Antibody mutations at the surface of Mos transposase

Target, Mos transposase: MRYTEQFKKGMARAIVAKGMDYKELSEKVGIHADTLRRWTKQYRDEVAEDQSKRKNYSDDYKKSVVKEMLLEGVTYKEMARRTGVSAPTLSYWDDRYRYEVMDDLTKESRRKKKQRYIKEMRWHRYGSSAGRYE

Starting antibody Fv: VH: QVQLVQSGAELKKPGASVKLSCKASGYNFLAYNLSWVKQATGQGLEWIGEINPLTGVTYYNEKFKGRATLTADKSTSTAYMELRSLRSEDSAVYFCARLRGGRSGSIWGTGTTVTVSS VL: DIQMTQSPSSLSASVGDRVTITCKASDHIDGFLAWYQQKPGQAPRLLISGASSLATGVPSRFSGSGTGKDYTLTISSLQPEDFATYYCQQYDDFPLTFGGGTKVEIK

Here is the predicted structure of the unmutated complex.
Amino acid sequence: MRYTEQFKKGMARAIVAKGMDYKELSEKVGIHADTLRRWTKQYRDEVAEDQSKRKNYSDDYKKSVVKEMLLEGVTYKEMARRTGVSAPTLSYWDDRYRYEVMDDLTKESRRKKKQRYIKEMRWHRYGSSAGRYE
Amino acid sequence: QVQLVQSGAELKKPGASVKLSCKASGYNFLAYNLSWVKQATGQGLEWIGEINPLTGVTYYNEKFKGRATLTADKSTSTAYMELRSLRSEDSAVYFCARLRGGRSGSIWGTGTTVTVSS
Amino acid sequence: DIQMTQSPSSLSASVGDRVTITCKASDHIDGFLAWYQQKPGQAPRLLISGASSLATGVPSRFSGSGTGKDYTLTISSLQPEDFATYYCQQYDDFPLTFGGGTKVEIK
Repeated sequence: MRYTEQFKKGMARAIVAKGMDYKELSEKVGIHADTLRRWTKQYRDEVAEDQSKRKNYSDDYKKSVVKEMLLEGVTYKEMARRTGVSAPTLSYWDDRYRYEVMDDLTKESRRKKKQRYIKEMRWHRYGSSAGRYE
Repeated sequence: QVQLVQSGAELKKPGASVKLSCKASGYNFLAYNLSWVKQATGQGLEWIGEINPLTGVTYYNEKFKGRATLTADKSTSTAYMELRSLRSEDSAVYFCARLRGGRSGSIWGTGTTVTVSS
Repeated sequence: DIQMTQSPSSLSASVGDRVTITCKASDHIDGFLAWYQQKPGQAPRLLISGASSLATGVPSRFSGSGTGKDYTLTISSLQPEDFATYYCQQYDDFPLTFGGGTKVEIK
């Protein structure tokens, strides 16, 4: 029997987004679990991305969640508890945004250090003589 | 080449402490938590805890809390585990490993054998 | 704590056999499960992450499946280099926990 790509994606969504067991889904739809596993692997990232869009999460929000996970080192399970976002979706966001968030953190730290250095140099060059007496 | 290179074998007496090192190379050390795992001879694997090398935040298995201390040195990309009040049952190979994060999967260190004998 | 019950603890098989190892979690782990191969004197080698994702450089005869609490590693046609001990590991929640291992021996 030939299955449409939309039907295959719908089966993957039942697993990925709705948390159904492969055996349970196999029994309900009459399709071998191995076939369902293959379709889920094929569509997992697309389904997680679609679920993210359906919940109307901004890129800034997704990055903020990934930043929090990175800085605190918590599990996806704990972050799911805090946010109400499913752990598979959080894993997808982590894979997508982690390097960008890490790069942003590095650039912000360097920018803050540079700004502090410039303020310190201005203070020593243009500020009062108070620094000489402290 | 992603690597986790660990310090050499240790021979200790009961009651002593040991500090093991794990030097990371070939990936961004600060971007991923680093775990420590115990394997006694002929036995399974037991997670000790992990550290966020960027922030220093740690998570411990309760079995080791109070005896194990995880630290990291950003400047040398090196993680450390100190295990205090050693007992004979602490004789094992100790691995550092990156067990969580990203699509890159796990990376395991070379292992350090610790022998605790009277 | 999430306990990982791995079975069998050991098995004997011949080259070419299909080998199946199971791992049951005491609570749902959302597919955050890895499979490792370990040979004596070596660190564990990652085979599968995310329950079903084959690691780079791992032969396609290895496959992983499962959801919720029940996970399976399959070796479709056992090779001489596959005689080793295999471990599952969950990374869904702290503490991270491993199965007890399955030693695969030559028959």

Antibody residues carry H: for the heavy chain or L: for the light chain and are numbered sequentially along each; target residues have no prefix. The site comprises the target's G73–T75 loop, the flanking helical residues L70–E72, Y76 and K77, and further helical surface from A87 to L105. All structures and effects here are computed rather than measured, with each effect resting on how a structure prediction rates the interface.

Step 1. What follows from mutating R to V at position H:103, in CDR-H3?

Result: The mutation is predicted to be damaging. H:R103 lies against D95 and hydrogen-bonds to its backbone, which a short valine side chain cannot do. That loss may be the cause, but the variant cannot be placed reliably. The starting design remains the parent sequence.

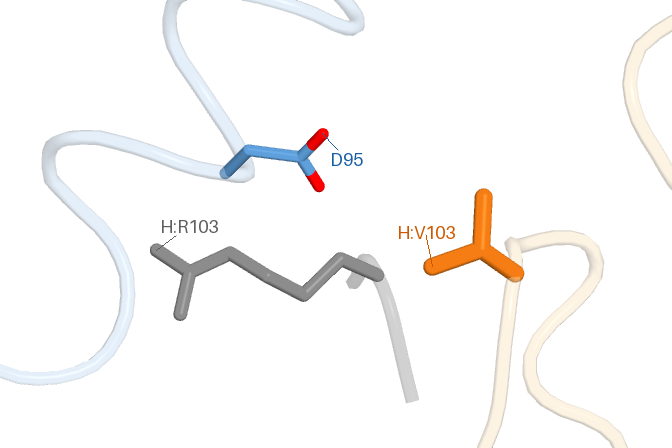
R to V at H:103, overlaid on the earlier pose near D95, with the old side chain gray, the new one orange and the target blue. Each close-up shows one of several predicted models, with close polar atoms joined by dashes; some don't hold up in repeat predictions, and the text doesn't count them.

Step 2. How does A to V at position H:31, in CDR-H1, fare?

Result: It is predicted to be strongly advantageous. Alanine makes a backbone hydrogen bond to R98 and touches M102. Valine keeps these and also packs against R98 and Y99, suggesting that a larger nonpolar group fills this helical surface better. Elsewhere, H:L30 reaches M102 and L:D93 replaces L:D27 in a salt bridge to K77, while H:Y32 loses its hydrogen bond to Y99 and H:R100 its packing on T75. H:V31 enters the parent sequence.

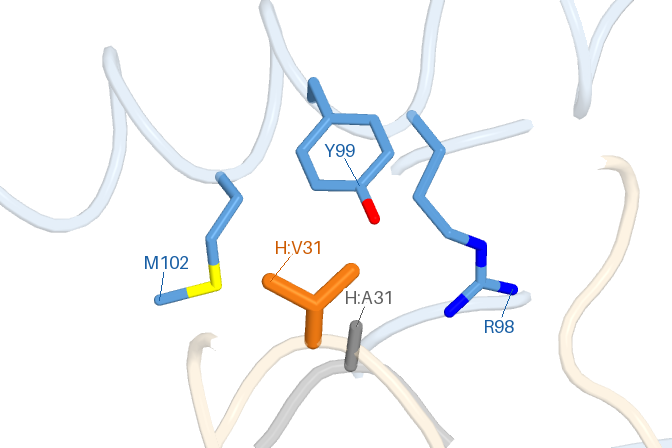
A to V at H:31, beside R98, Y99 and M102.

Step 3. What happens with T to V at position H:55, in CDR-H2, plus F to H at position L:94, in CDR-L3?

Result: The pair is predicted to be damaging and is dropped. Valine still touches L71 but lacks the hydroxyl with which threonine bonds to its backbone. Histidine rests on T75, as phenylalanine did. The missing bond is a plausible cause, though the mutations are not tested apart.

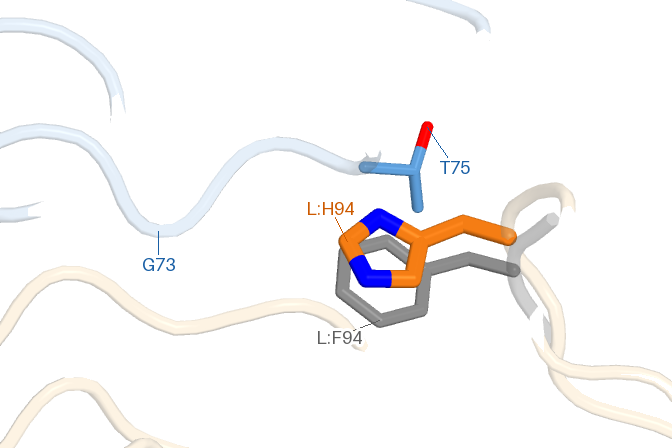
F to H at L:94, with G73 and T75.

Step 4. What about T to N at position H:55 with H to D at position L:28, in CDR-L1?

Result: A damaging effect is predicted, so the parent sequence stands. Asparagine keeps the bond to the L71 backbone but gives up threonine's packing. L:D28 only grazes K77, where histidine had no stable contact, and L:D93 loses its salt bridge. H:55 may need both to bond and to pack, although the added negative charge could also matter.

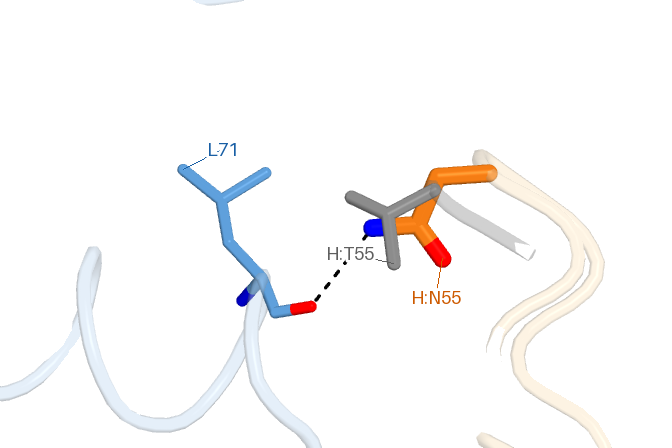
T to N at H:55, next to L71.

Step 5. What does V to I at position H:57, in CDR-H2, do?

Result: It is predicted to be advantageous and is carried forward. Both side chains merely brush L71 and E72, so the contacts do not explain the gain.

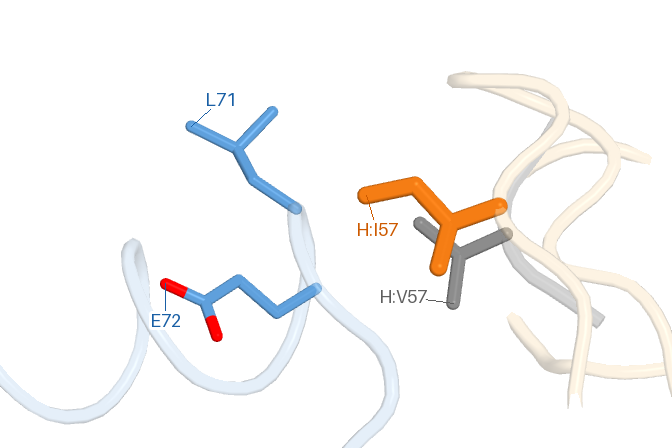
V to I at H:57, near L71 and E72.

Step 6. How does the design respond to L to F at position H:54, in CDR-H2?

Result: The mutation is predicted to be severely damaging. Leucine contacts M102, and phenylalanine adds L71 and L105. However, H:N33 loses its hydrogen bond to the G73 backbone, and H:N52 and H:T55 lose theirs to L71. The ring may be too bulky to sit well here despite touching more of the target. Leucine stays.

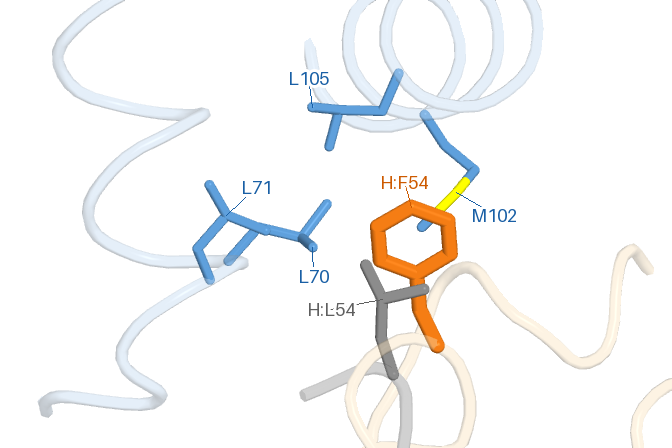
L to F at H:54, among L70, L71, M102 and L105.

Step 7. What is the effect of R to K at position H:100, in CDR-H3?

Result: This is predicted to be highly damaging, and arginine is retained. H:R100 hydrogen-bonds to the backbone of G73 and V74. Lysine preserves the charge but lacks the broad guanidinium group that can bridge neighboring carbonyls. That explanation is tentative, since the variant's placement is uncertain.

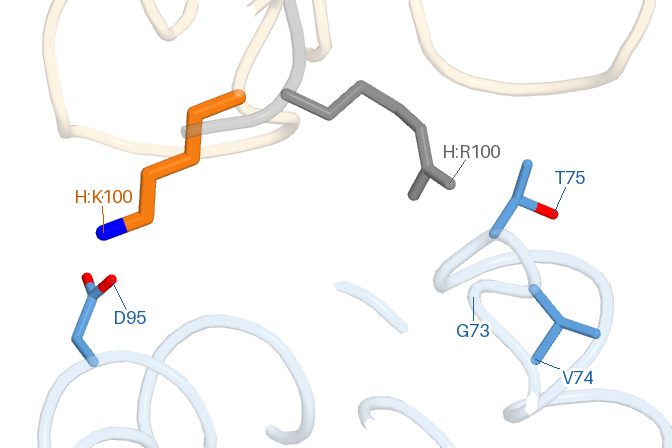
R to K at H:100, overlaid on the earlier pose with G73, V74, T75 and D95.

Step 8. What comes of F to R at position L:32, in CDR-L1?

Result: A severely damaging effect is predicted. Phenylalanine spans Y76, A87 and S91, whereas arginine keeps only Y76. The antibody shifts, and packing is lost between H:Y32 and Y99 and between H:Y59 and G73. A flexible, charged chain seems a poor substitute for the flat ring, which is kept.

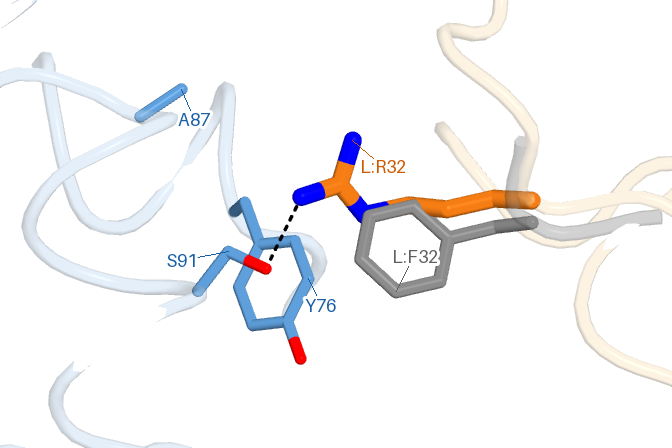
F to R at L:32 near Y76, A87 and S91, with the old binder overlaid on the new pose.

Step 9. How does D to Y at position L:93, in CDR-L3, turn out?

Result: It is predicted to be tolerated, with little change. Tyrosine keeps aspartate's packing on K77 and hydrogen-bonds to it. L:D30 also gains a salt bridge to K77, and L:D92 a backbone bond to T75. These additions bring no clear benefit, and the parent sequence is unchanged.

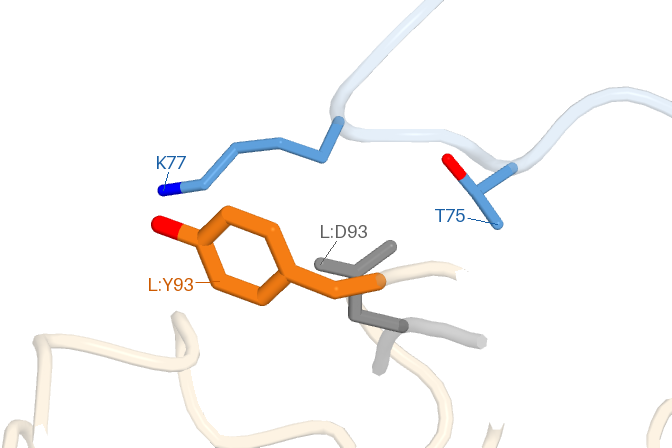
D to Y at L:93, with T75 and K77.

Step 10. What if Y to V at position H:32, in CDR-H1, accompanies D to N at position L:27, in CDR-L1?

Result: Together they are predicted to be highly damaging, and neither is kept. H:Y32 lies against R98 and Y99, while L:D27 hardly reaches K77. Losing the ring is thus the likelier cause, but the mutations are coupled and the variant has no dependable pose.

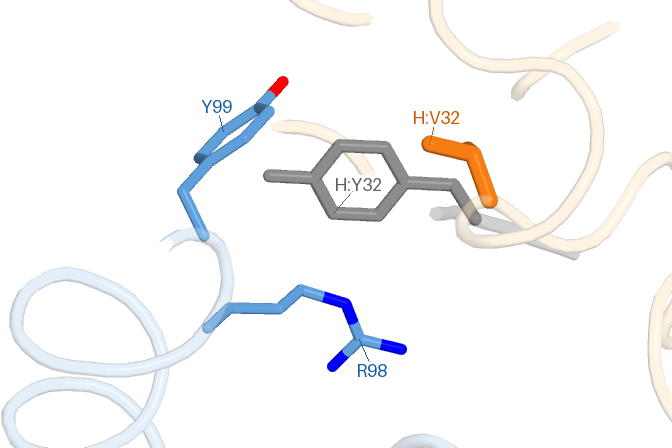
Y to V at H:32, overlaid on the earlier pose beside R98 and Y99.

Step 11. What follows from D to E at position L:92, in CDR-L3?

Result: The exchange is predicted to be tolerated, without gain, so aspartate stays. Glutamate still packs against K77 but does not reproduce the salt bridge, suggesting that this charge pair is dispensable.

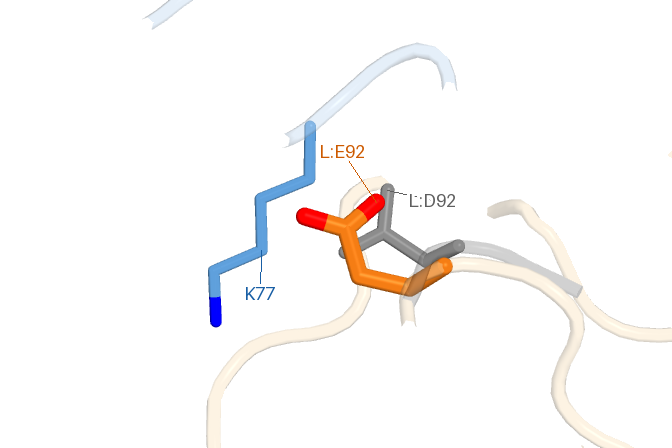
D to E at L:92, beside K77.

Step 12. How does F to L at position L:32 fare?

Result: It is predicted to be severely damaging and is discarded. Like arginine, leucine holds Y76 but loses A87 and S91. The bonds from H:N33 to G73 and from H:N52 and H:T55 to L71 also disappear, although L:D93 gains one to T75. Being hydrophobic appears insufficient here; the ring's breadth probably matters.

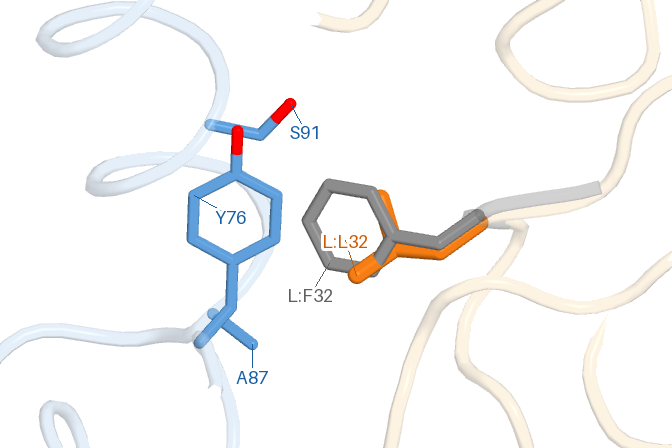
F to L at L:32 near Y76, A87 and S91, with the old binder overlaid on the new pose.

Step 13. What happens when T to V at position H:55 is paired with H to F at position L:28?

Result: The combination is predicted to be damaging and is not adopted. Phenylalanine packs against D21, which histidine only skimmed, while valine again forfeits the bond to the L71 backbone. The recurring pattern points to a preference for threonine at H:55, though it is never mutated alone.

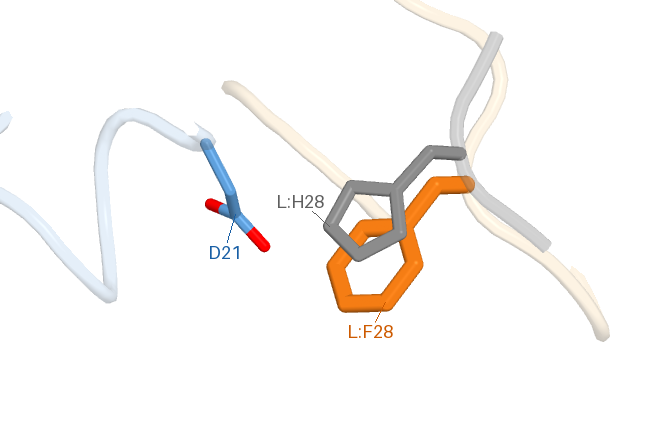
H to F at L:28, next to D21.

Step 14. What do V to L at position H:31 and D to Y at position L:92 do together?

Result: They are predicted to be advantageous, and both join the parent sequence. Leucine retains valine's backbone bond to R98 and its packing on R98, Y99 and M102. Tyrosine stays against K77, trading the salt bridge for a backbone hydrogen bond to T75. L:F32 now also reaches P88, while H:Y32 leaves Y99. The larger side chains may fit more snugly, but neither can be credited separately.

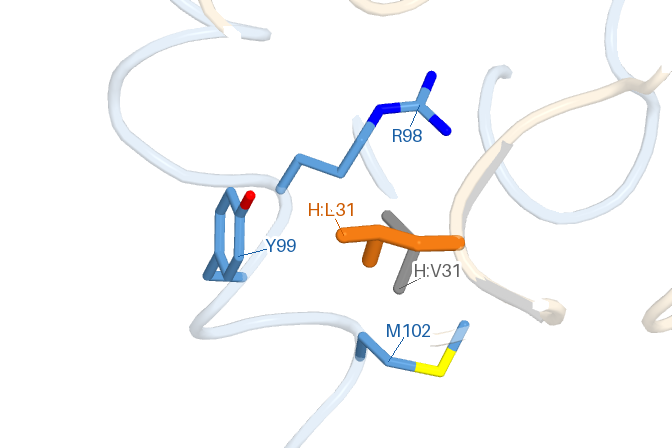
V to L at H:31, against R98, Y99 and M102.

Step 15. What is the effect of I to V at position H:57, restoring the starting residue?

Result: The reversal is predicted to be tolerated, making little difference, and isoleucine remains. Either residue sits at the fringe of L71 and E72. Isoleucine's earlier advantage may depend on the surrounding sequence.

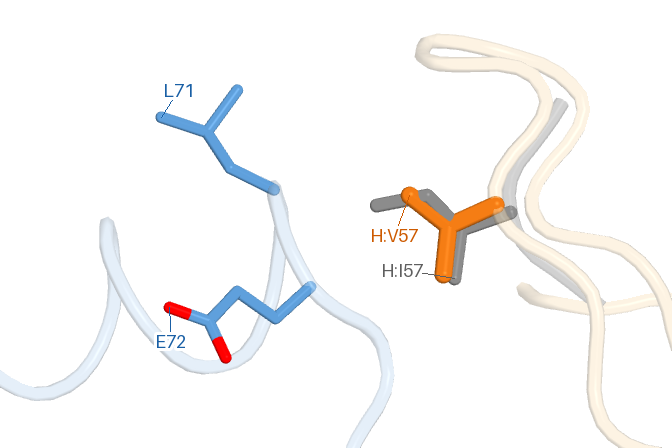
I to V at H:57, near L71 and E72.

Step 16. What comes of L to I at position H:30, in CDR-H1, with L to F at position H:54?

Result: This pair is predicted to be damaging, so both leucines stay. Isoleucine preserves the contact with M102, and phenylalanine again adds L71 and L105. The neighboring hydrogen bonds survive this time, so the contacts leave the decline unexplained, though step 6 casts suspicion on phenylalanine.

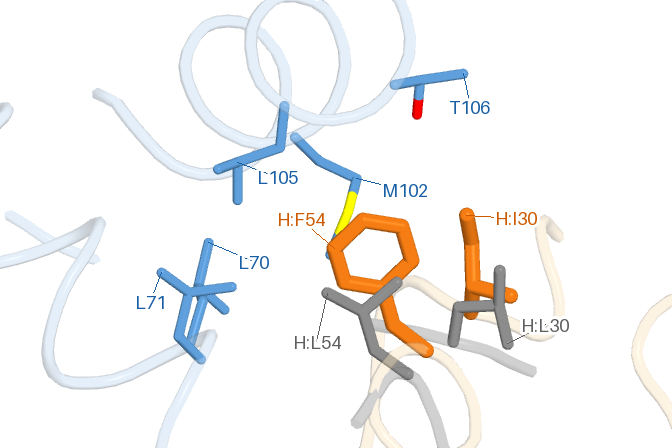
L to F at H:54 and L to I at H:30, with L70, L71, M102, L105 and T106.

Step 17. How about Y to I at position H:32 with F to Y at position L:94?

Result: A highly damaging effect is predicted, and the parent sequence is retained. H:Y32 rests on R98, whereas isoleucine makes no lasting target contact. L:Y94 keeps the packing on T75 and adds a hydrogen bond to the G73 backbone. As in step 10, loss of the H:32 ring is the probable but unisolated cause.

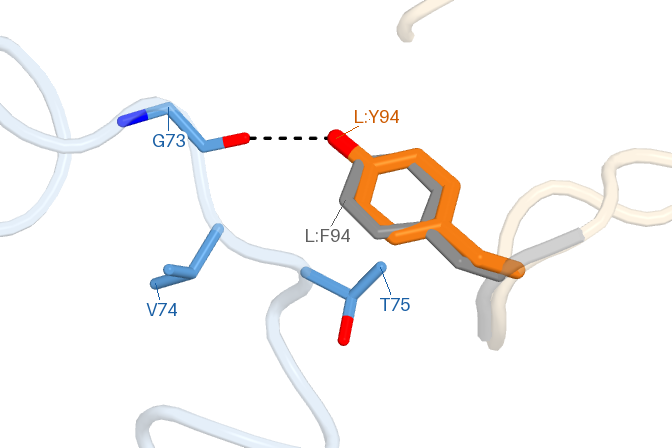
F to Y at L:94, beside G73, V74 and T75.

The best design carries A to L at position H:31, V to I at position H:57 and D to Y at position L:92. Together these are predicted to be strongly advantageous over the start, and the interface is modelled with confidence.

Final sequence: VH: QVQLVQSGAELKKPGASVKLSCKASGYNFLLYNLSWVKQATGQGLEWIGEINPLTGITYYNEKFKGRATLTADKSTSTAYMELRSLRSEDSAVYFCARLRGGRSGSIWGTGTTVTVSS VL: DIQMTQSPSSLSASVGDRVTITCKASDHIDGFLAWYQQKPGQAPRLLISGASSLATGVPSRFSGSGTGKDYTLTISSLQPEDFATYYCQQYYDFPLTFGGGTKVEIK

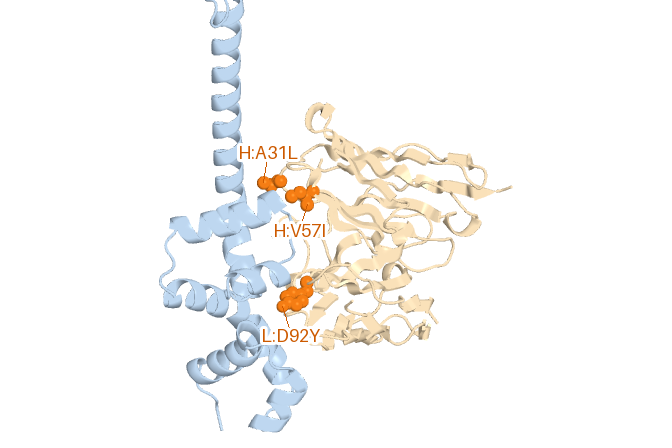
The final complex, with the target pale blue, the binder pale orange and side chains that differ from the start as orange spheres.

The predictions favor a binder that hydrogen-bonds to the target backbone from L70 to V74, through H:N33, H:N52, H:T55, H:Y59 and H:R100, and packs against the nearby helices. They favor valine or leucine at H:31 against R98, Y99 and M102, phenylalanine at L:32 across Y76, A87 and S91, and arginine at H:103 beside D95. Tyrosine at H:32 and threonine at H:55 also seem preferred, on the evidence of paired mutations. There is more freedom near K77, where L:92 and L:93 accept acidic residues or tyrosine, and at H:57, where isoleucine is at least as good as valine.

The changes to avoid, by these predictions, are phenylalanine at H:54, lysine at H:100, valine at H:103 and removal of the ring at L:32 or, probably, H:32. Matching a residue's charge or adding contacts does not by itself preserve predicted binding to this target.